The target was a porin family protein from Flavobacteriaceae, possibly a single domain of it.

Target sequence: MELTGKIGKSSFRYYVSGHPSSSLNSINFGINGDYYLNKTWSIQTGLLYQKMGGTTYNSEFKIDYVNIPFNMNWHFGKTKKWNLNFGIIQSFRTNNSMAQNILGATIKNTQTAINLGLGYRIKINNTIGILLDYQFLSGMNNVDKDEIYSIKNKGGNINLGTIIKI

Starting minibinder sequence: DHEMVRRIRRLAYIAFPNEGARDFFLDYLEKAEEKGDRKILEKMLKNIKAWAKAQAAKEAAHN

The predicted pose of the binder on its target:
């Protein structure tokens, strides 16, 4: 079993009926846990802080989430340095829906997203490693509670992490 | 027809000095009005009041 603390940069956009905003750049951070089923496959979850949204007409549309991923994680290559993780992220909004909301929309408390990530692991010693990863996230549901528009988040993270084997 | 919608519209001119942002908000308002749900419009009025107050305070600070 491994725990990974990670931090990185995020770039997200919101899409109104398929039309993208400009990007919102922010910082994400949190902890992942990996439970190995064998040498090749692990189940991954975690608790991560993630801002999503975007920018339109120099006005920010920000949604602060706590994310809980439910991923399969495929470890591959000769030394199992590479990983490809994929699954579903359940997001829980933590900010007031009225902050930085150009539309005046009421934002739903939850979001379901799919993710696909690619990571590279560098062994430091038998207990500690370093992770570099990229995660792509695509929201599946409309986050406009009143459904006046169809609003979905899409974006990605680039993260650096410390892996601790337990 | 709705006095509430007219008030929201007036407040949008205070809250969004940028014409593009204002027009984007007004399009959302128009679609919300077509749904005919008073609860949605009441929430929008609460939001736009807060944003208009914040914008007016920001402009006063720059003077």
């Amino acid at each position: 079993m491994e725990l990974t603390g990670k931090i990185g940069k995020s770039s997200f956009r919101y899409y109104v009926s398929g039309h993208p905003s400009s990007s919102l750049n922010s910082i994400n951070f949190g902890i992942n846990g990996d439970y190995y089923l064998n040498k090749t496959w692990s189940i991954q979850t975690g608790l991560l802080y993630q801002k999503m949204g975007g920018t339109t007409y120099n006005s920010e549309f920000k949604i602060d989430y706590v994310n809980i991923p439910f991923n399969m994680n495929w470890h591959f290559g000769k030394t199992k340095k590479w990983n490809l993780n994929f699954g579903i992220i359940q997001s829980f909004r933590t900010n007031n829906s009225m902050a930085q909301n150009i539309l005046g929309a009421t934002i739903k408390n939850t979001q379901t997203a799919i993710n696909l990530g690619l990571g590279y692991r560098i062994k430091i010693n038998n207990t500690i490693g370093i992770l570099l990863d990229y995660q792509f996230l695509s929201g599946m549901n409309n986050v406009d509670k009143d459904e006046i528009y169809s609003i979905k988040n899409k974006g990605g993270n680039i993260n650096l992490g410390t892996i601790i084997k337990i | 027809d709705h006095e509430m919608v007219r008030r929201i519209r007036r407040l949008a001119y205070i809250a969004f000095p940028n014409e593009g942002a204002r027009d984007f908000f007004l399009d959302y308002l128009e679609k919300a009005e077509e749904k005919g749900d008073r609860k949605i419009l009441e929430k929008m009025l609460k939001n736009i009041k807060a944003w208009a107050k914040a914008q007016a305070a920001k402009e006063a600070a720059h003077n």

All structures and binding effects described here were computed, and none was measured experimentally.

The first variant, F24R+D27E+Y28F, altered the binder's second helix. F24 had packed against target V16, I102 and L103, while D27 had hydrogen-bonded to target Y149. Y28 had lain against target L103, A105, D144, I148 and Y149, hydrogen-bonding to D144 and, through backbone, Y149. The variant was predicted to bind more weakly than the starting design and could not be placed reliably. Putting a charge among nonpolar side chains and removing the tyrosine hydroxyl were both plausible costs.

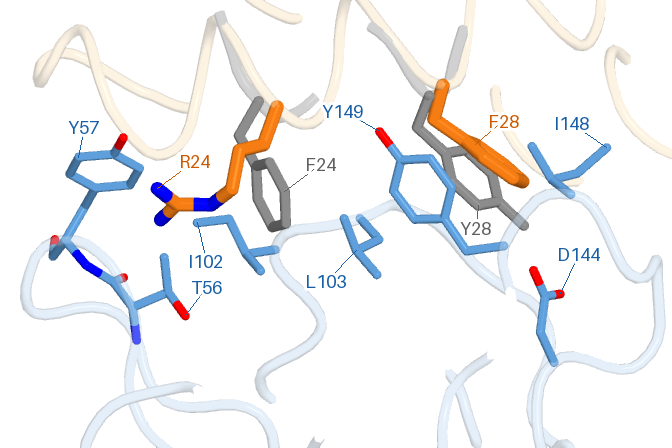
Y28F and F24R overlaid on the parent's pose near target L103, D144 and Y149, with old side chains gray, new ones orange and target residues blue. Here and below, any dashes link polar atoms that lie close in one sampled model; the text goes by what most predictions agree on, which may be fewer bonds.

F16E+F24W+Y28D+K43R changed F24 and Y28 again, along with loop residue F16, which had rested on target I102, and third-helix K43, which had formed a salt bridge with target D146. The combination was predicted to diminish binding, and its pose was uncertain. Exchanging aromatic rings for carboxylates probably sacrificed hydrophobic packing.

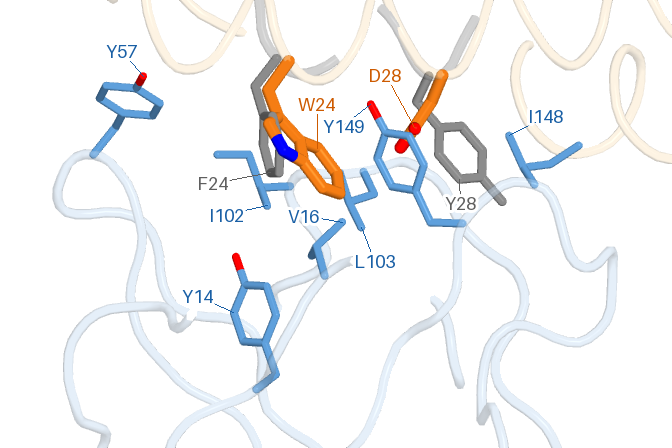
F24W and Y28D overlaid on the parent's pose near target L103, I148 and Y149.

In N18Y+F25R+D27E+A32V, loop residue N18 had only grazed target Y57, whereas second-helix F25, D27 and A32 had met target L103, Y149 and I148, respectively. Weaker binding was predicted, with no dependable pose. Arginine may have been a poor partner for the nonpolar leucine.

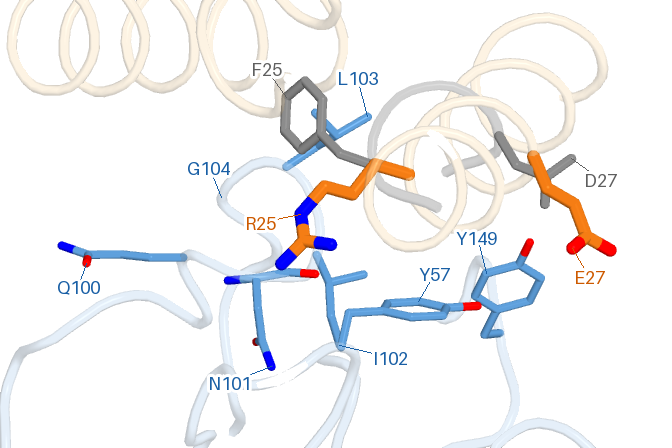
F25R and D27E near target L103 and Y149.

K31V+W51Q replaced a second-helix lysine lying against target Y149 and a third-helix tryptophan covering target N101 and G104. The pair was predicted to diminish binding and left the binder's placement unresolved. Either smaller side chain might have given up useful packing.

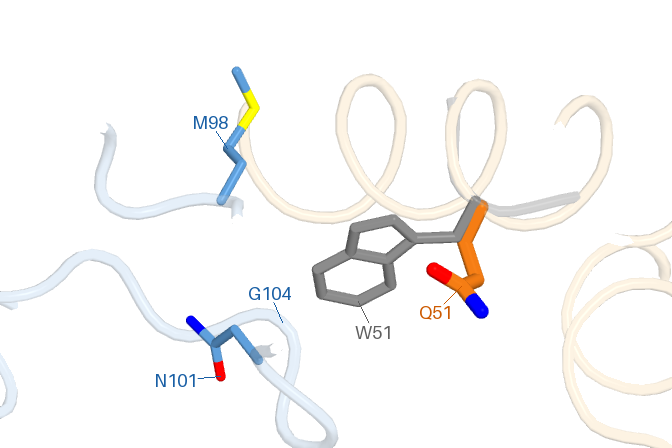
W51Q overlaid on the parent's pose near target M98, N101 and G104.

G20E+Y28F+I40V combined removal of the Y28 hydroxyl with changes at second-helix G20, which had skimmed target Y57, and third-helix I40, which had leaned on target D146. This variant was predicted to bind more weakly and had no convincing pose. Phenylalanine could not donate a side-chain hydrogen bond to target D144, a possible liability shared with the first variant.

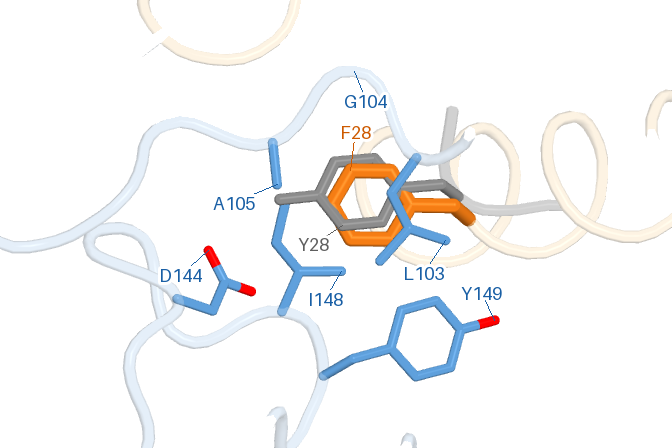
Y28F near target L103, D144 and Y149.

M4I+K43R changed a first-helix methionine with no persistent target contact and the lysine paired with target D146. It was predicted to boost binding and replaced the starting design as the parent sequence. R43 preserved the salt bridge and I4 stayed off the interface, while binder F25, K46 and W51 gained packing against target G104, M98 and A99, respectively. Arginine's broad charged group may have suited the aspartate, although its effect was not separated from that of M4I.

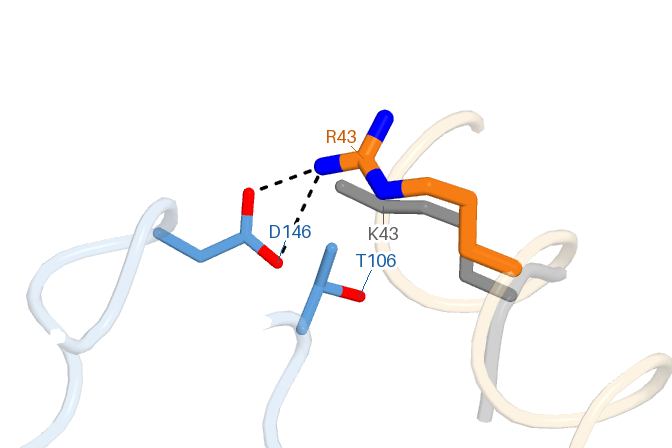
K43R near target T106 and D146.

A15Q+A21R replaced first-helix A15, which had brushed target Q100, and second-helix A21, which in this parent had rested on target I102. The variant was predicted to bind more tightly and became the parent sequence. Q15 made no lasting contact, but R21 lay against target Y57 and I102 and hydrogen-bonded to the I102 backbone. Binder N47 also engaged target G104, while binder F16, K46 and W51 lost contacts. Arginine's long stem and polar tip probably suited a site offering both packing surface and exposed backbone.

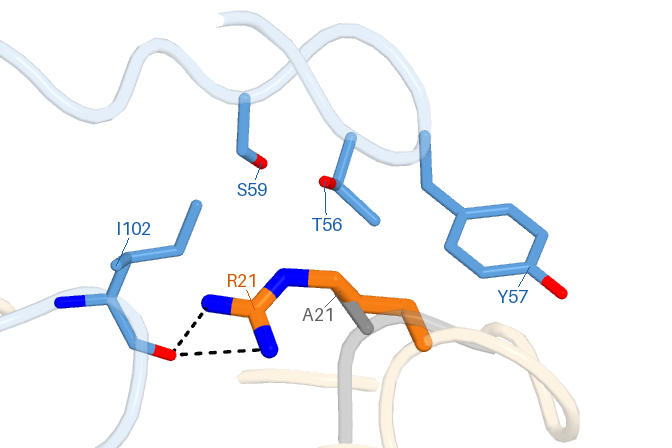
A21R near target Y57 and I102.

D27N+I40F+R43Y+N47L changed the partner of target Y149 and much of the third helix's contact face. I40 had touched target D146 and I148; R43 had paired with D146 and packed against target T106, close to the like-charged K145. N47 had hydrogen-bonded to T106 and the target backbone at G104 and A105. Binding was predicted to diminish sharply, and no reliable pose emerged. Losing the salt bridge and the asparagine's hydrogen bonds probably contributed.

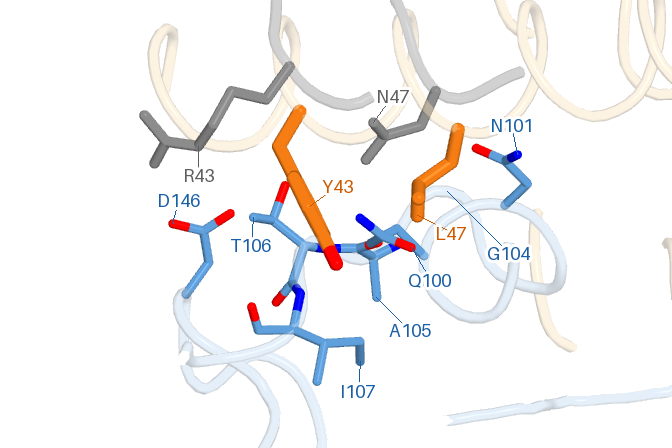
N47L and R43Y overlaid on the parent's pose near target G104, T106 and D146.

F25D+D27N+A32R+K35R lay wholly within the second helix, where F25 had contacted target L103, D27 had bonded to target Y149, and A32 and K35 had packed against target I148. The variant was predicted to bind far more weakly, with its position on the target uncertain. Aspartate beside the leucine, or bulky arginine in alanine's space, could have disrupted the fit.

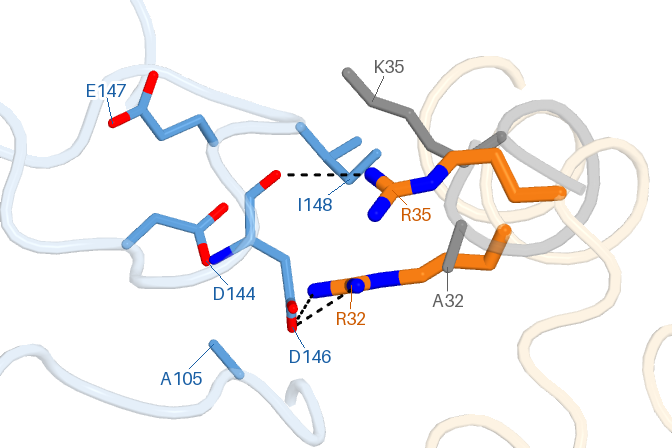
A32R and K35R near target D146 and I148.

D23N+N47Y replaced a second-helix aspartate without a regular target partner and the asparagine bonded to the target's G104–T106 stretch. Much weaker binding was predicted. N23 remained out of contact, while Y47 traded the old hydrogen bonds for packing on target M98 and G104 and a bond to the target N101 backbone. Binder R43 stopped packing against target T106, and the second helix gained some contacts. These shifts did not explain so large a decline.

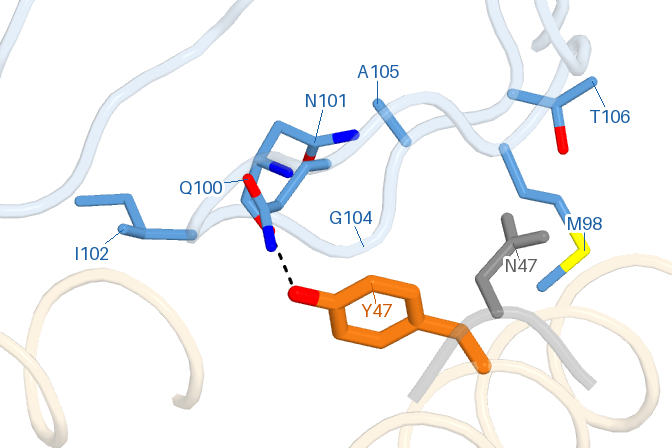
N47Y near target M98, N101 and G104.

F24Y+K31A+K35L altered the phenylalanine that now sat against target T56, L103 and Y149, together with the lysines resting on target Y149 and I148. It was predicted to diminish binding greatly and gave no trustworthy pose. The added hydroxyl may have fitted poorly, or the lysines' long stems and charges may have been needed near the target's acidic loop.

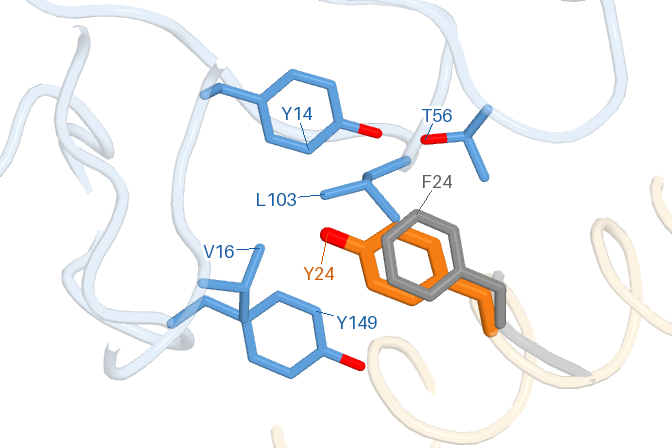
F24Y overlaid on the parent's pose near target T56, L103 and Y149.

R21Q+F25E+K35F+I40V changed the residues contacting target Y57 and I102 (R21), L103 (F25), I148 (K35), and D146 and I148 (I40). The variant was predicted to bind far more weakly. Q21 kept Y57 and bonded to target S59 but released I102, while E25 hydrogen-bonded to the target backbone at I102 and L103. F35 retained I148, V40 lost it, and binder F24 left L103. New contacts apparently failed to offset the disturbed packing and the likely cost of burying a carboxylate.

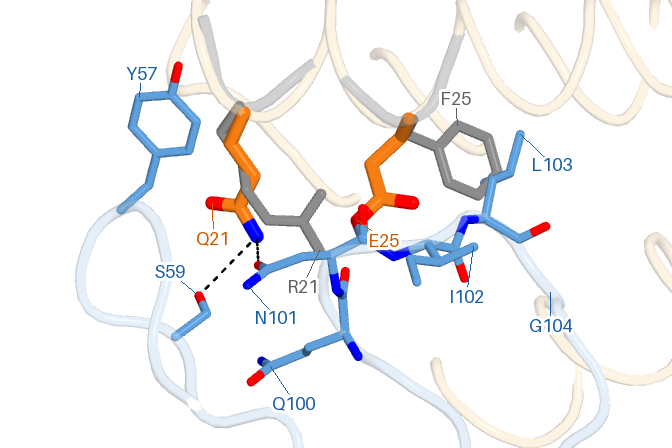
R21Q and F25E near target Y57, S59, I102 and L103.

N18V+R21W+D27V replaced the asparagine at the edge of target Y57, the arginine bonded to the target I102 backbone, and the aspartate bonded to target Y149. Predicted binding diminished steeply, and the pose was unresolved. Valine could not preserve the aspartate's hydrogen bond, and rigid tryptophan probably could not reproduce arginine's reach.

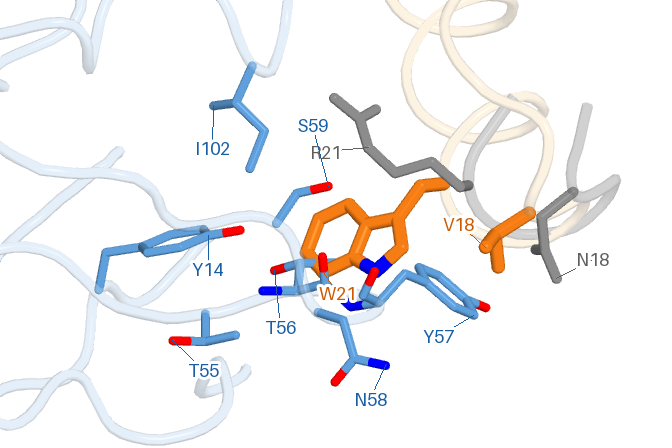
R21W and N18V overlaid on the parent's pose near target Y57 and I102.

R6H+R7E+E34K+N47Y again replaced the asparagine bonded to target G104–T106, this time alongside first-helix R6 and R7 and second-helix E34, none of which had consistently touched the target. The set was predicted to boost binding and was carried forward as the parent sequence. Y47 again packed on target M98 and G104 and bonded to the target N101 backbone, while binder R43 gained a hydrogen bond to target T106. The other new residues stayed off the interface. Since Y47 had made the same contacts in D23N+N47Y, the accompanying mutations seemed to matter, perhaps through helix stability or charge distribution.

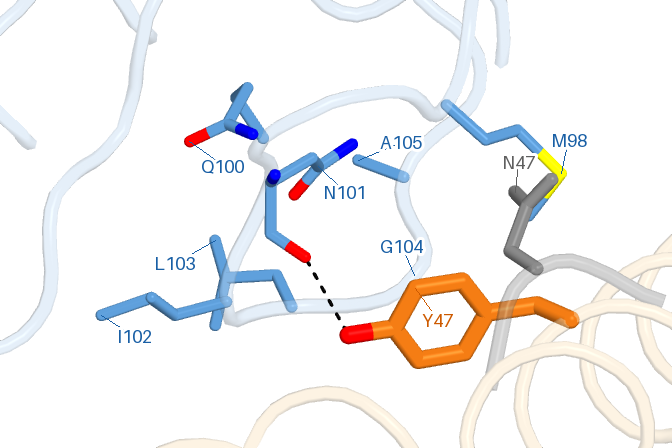
N47Y near target M98, N101 and G104.

D27E+I40V lengthened the aspartate bonded to target Y149 and shortened the isoleucine touching target D146 and I148. These conservative changes were predicted to diminish binding. E27 merely brushed Y149 and V40 no longer reached I148; binder R21 and F24 also lost packing on target Y57 and Y149, respectively. Side-chain length appeared important even when the chemistry was preserved.

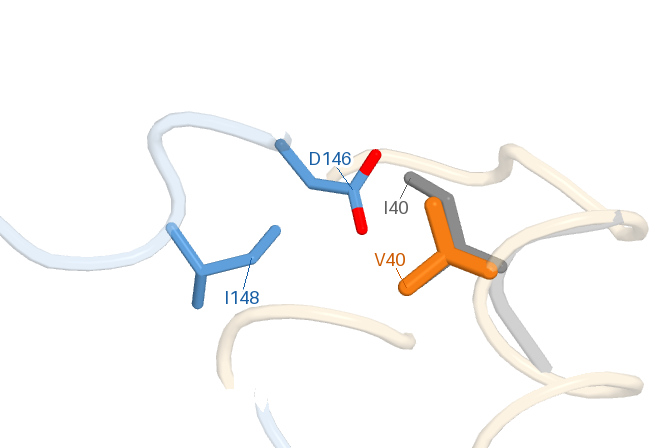
I40V near target D146 and I148.

Q15A+K39S+W51Q restored the original alanine at position 15 and replaced third-helix K39 and W51. Neither Q15 nor K39 had held a target contact, and W51 by now only grazed target N101. The variant was predicted to bind more tightly and became the parent sequence. None of the new side chains engaged the target steadily, but binder Y47 gained packing on target L103 and a hydrogen bond to the target I102 backbone. Removing the nearby tryptophan may have let the tyrosine settle. W51Q had earlier accompanied weaker predicted binding, but that was with K31V and while W51 still packed against the target.

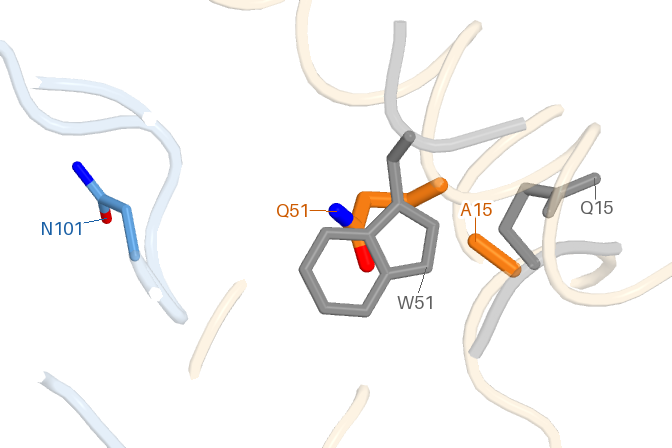
W51Q and Q15A, with target N101.

F24V+F25Y changed neighboring rings: F24 had contacted target T56, I102, L103 and Y149, and F25 had contacted L103. The pair was predicted to bind more weakly. Y25 retained its partner, but V24 made only glancing contacts, and binder I40 and Y47 lost some of theirs. Valine was probably too small to fill the space between the target's loops.

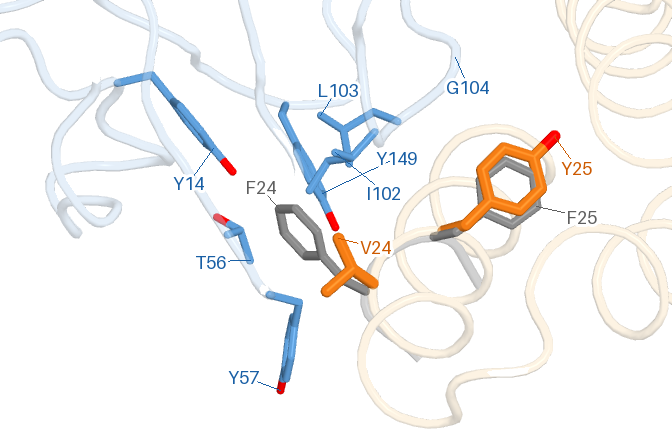
F24V and F25Y near target T56, I102, L103 and Y149.

K35Q+R43I removed positive charges beside the target's acidic loop. K35 had packed on target I148 and bonded to the target E147 backbone, while R43 had bonded to target T106 and paired with D146. The mutations were predicted to diminish binding severely, leaving no credible pose. The loss of complementary charge was a likely cause.

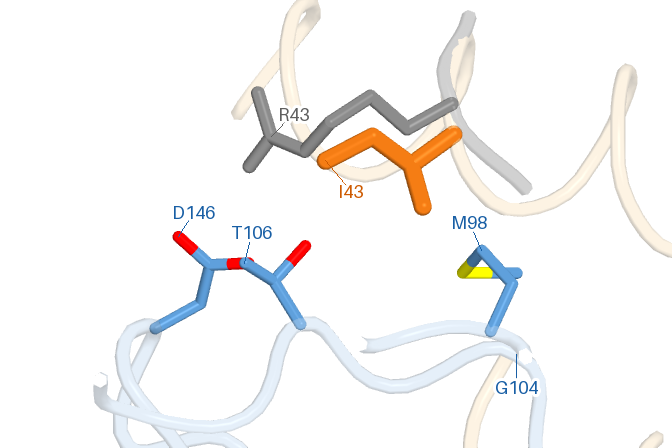
R43I overlaid on the parent's pose near target T106 and D146.

F24L+F25V+A32I+R43Q replaced both rings against target L103, the alanine against target I148 and the arginine paired with target D146. Far weaker binding was predicted, and the binder could not be positioned with confidence. Reduced packing, crowding at position 32 and removal of the salt bridge could each have contributed.

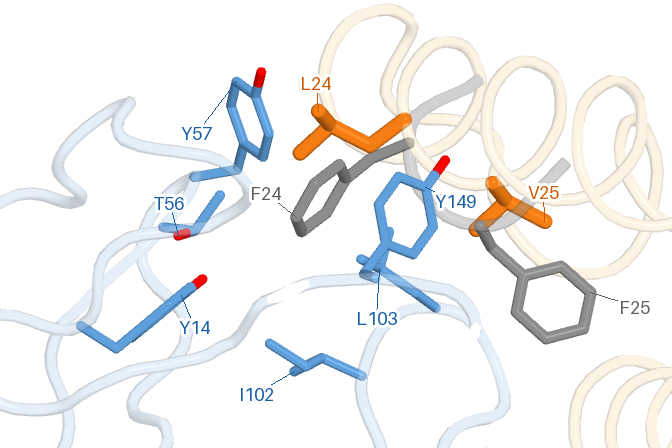
F24L and F25V near target I102, L103 and Y149.

The best design overall was the parent sequence established by Q15A+K39S+W51Q. Relative to the start, it carried M4I+R6H+R7E+A21R+E34K+K39S+K43R+N47Y+W51Q and was predicted to bind far more tightly, with a confidently modelled interface.

Final sequence: DHEIVHEIRRLAYIAFPNEGRRDFFLDYLEKAEKKGDRSILERMLKYIKAQAKAQAAKEAAHN

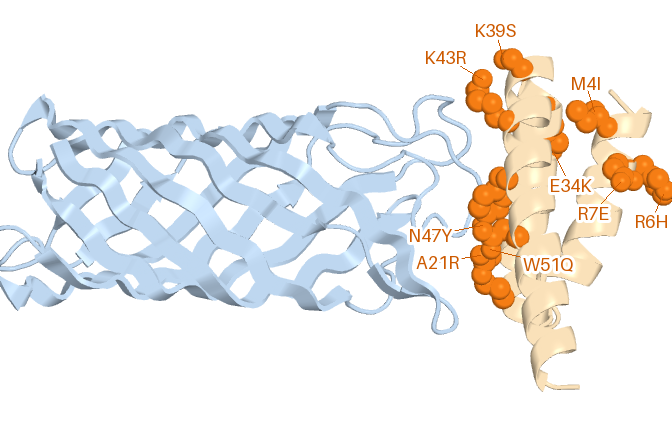
The final complex, with the target pale blue, the binder pale orange and side chains differing from the start shown as orange spheres.

For this target, the predictions favored a binder whose second and third helices gripped the loop around target I102 and L103 and the loop from target D144 to Y149. Aromatic binder residues formed the center: F24 and F25 against target L103, and Y28 bridging both loops with a hydrogen bond to target D144. Around them, the favored binder had a long hydrogen-bond donor, R21, at target Y57 and I102, a short acceptor, D27, at target Y149, and a positive R43 at target D146. Its K31 lay against target Y149, while small A32, long K35 and nonpolar I40 surrounded target I148. Binder Y47 covered target M98, L103 and G104 and bonded to the nearby backbone, although it was favored only with suitable accompanying mutations.

The predictions argued against charging or shrinking the binder's central aromatics, removing the Y28 hydroxyl, replacing D27, shortening I40, enlarging A32 or neutralizing position 43. Because every variant combined mutations, these preferences remained inferences rather than isolated effects.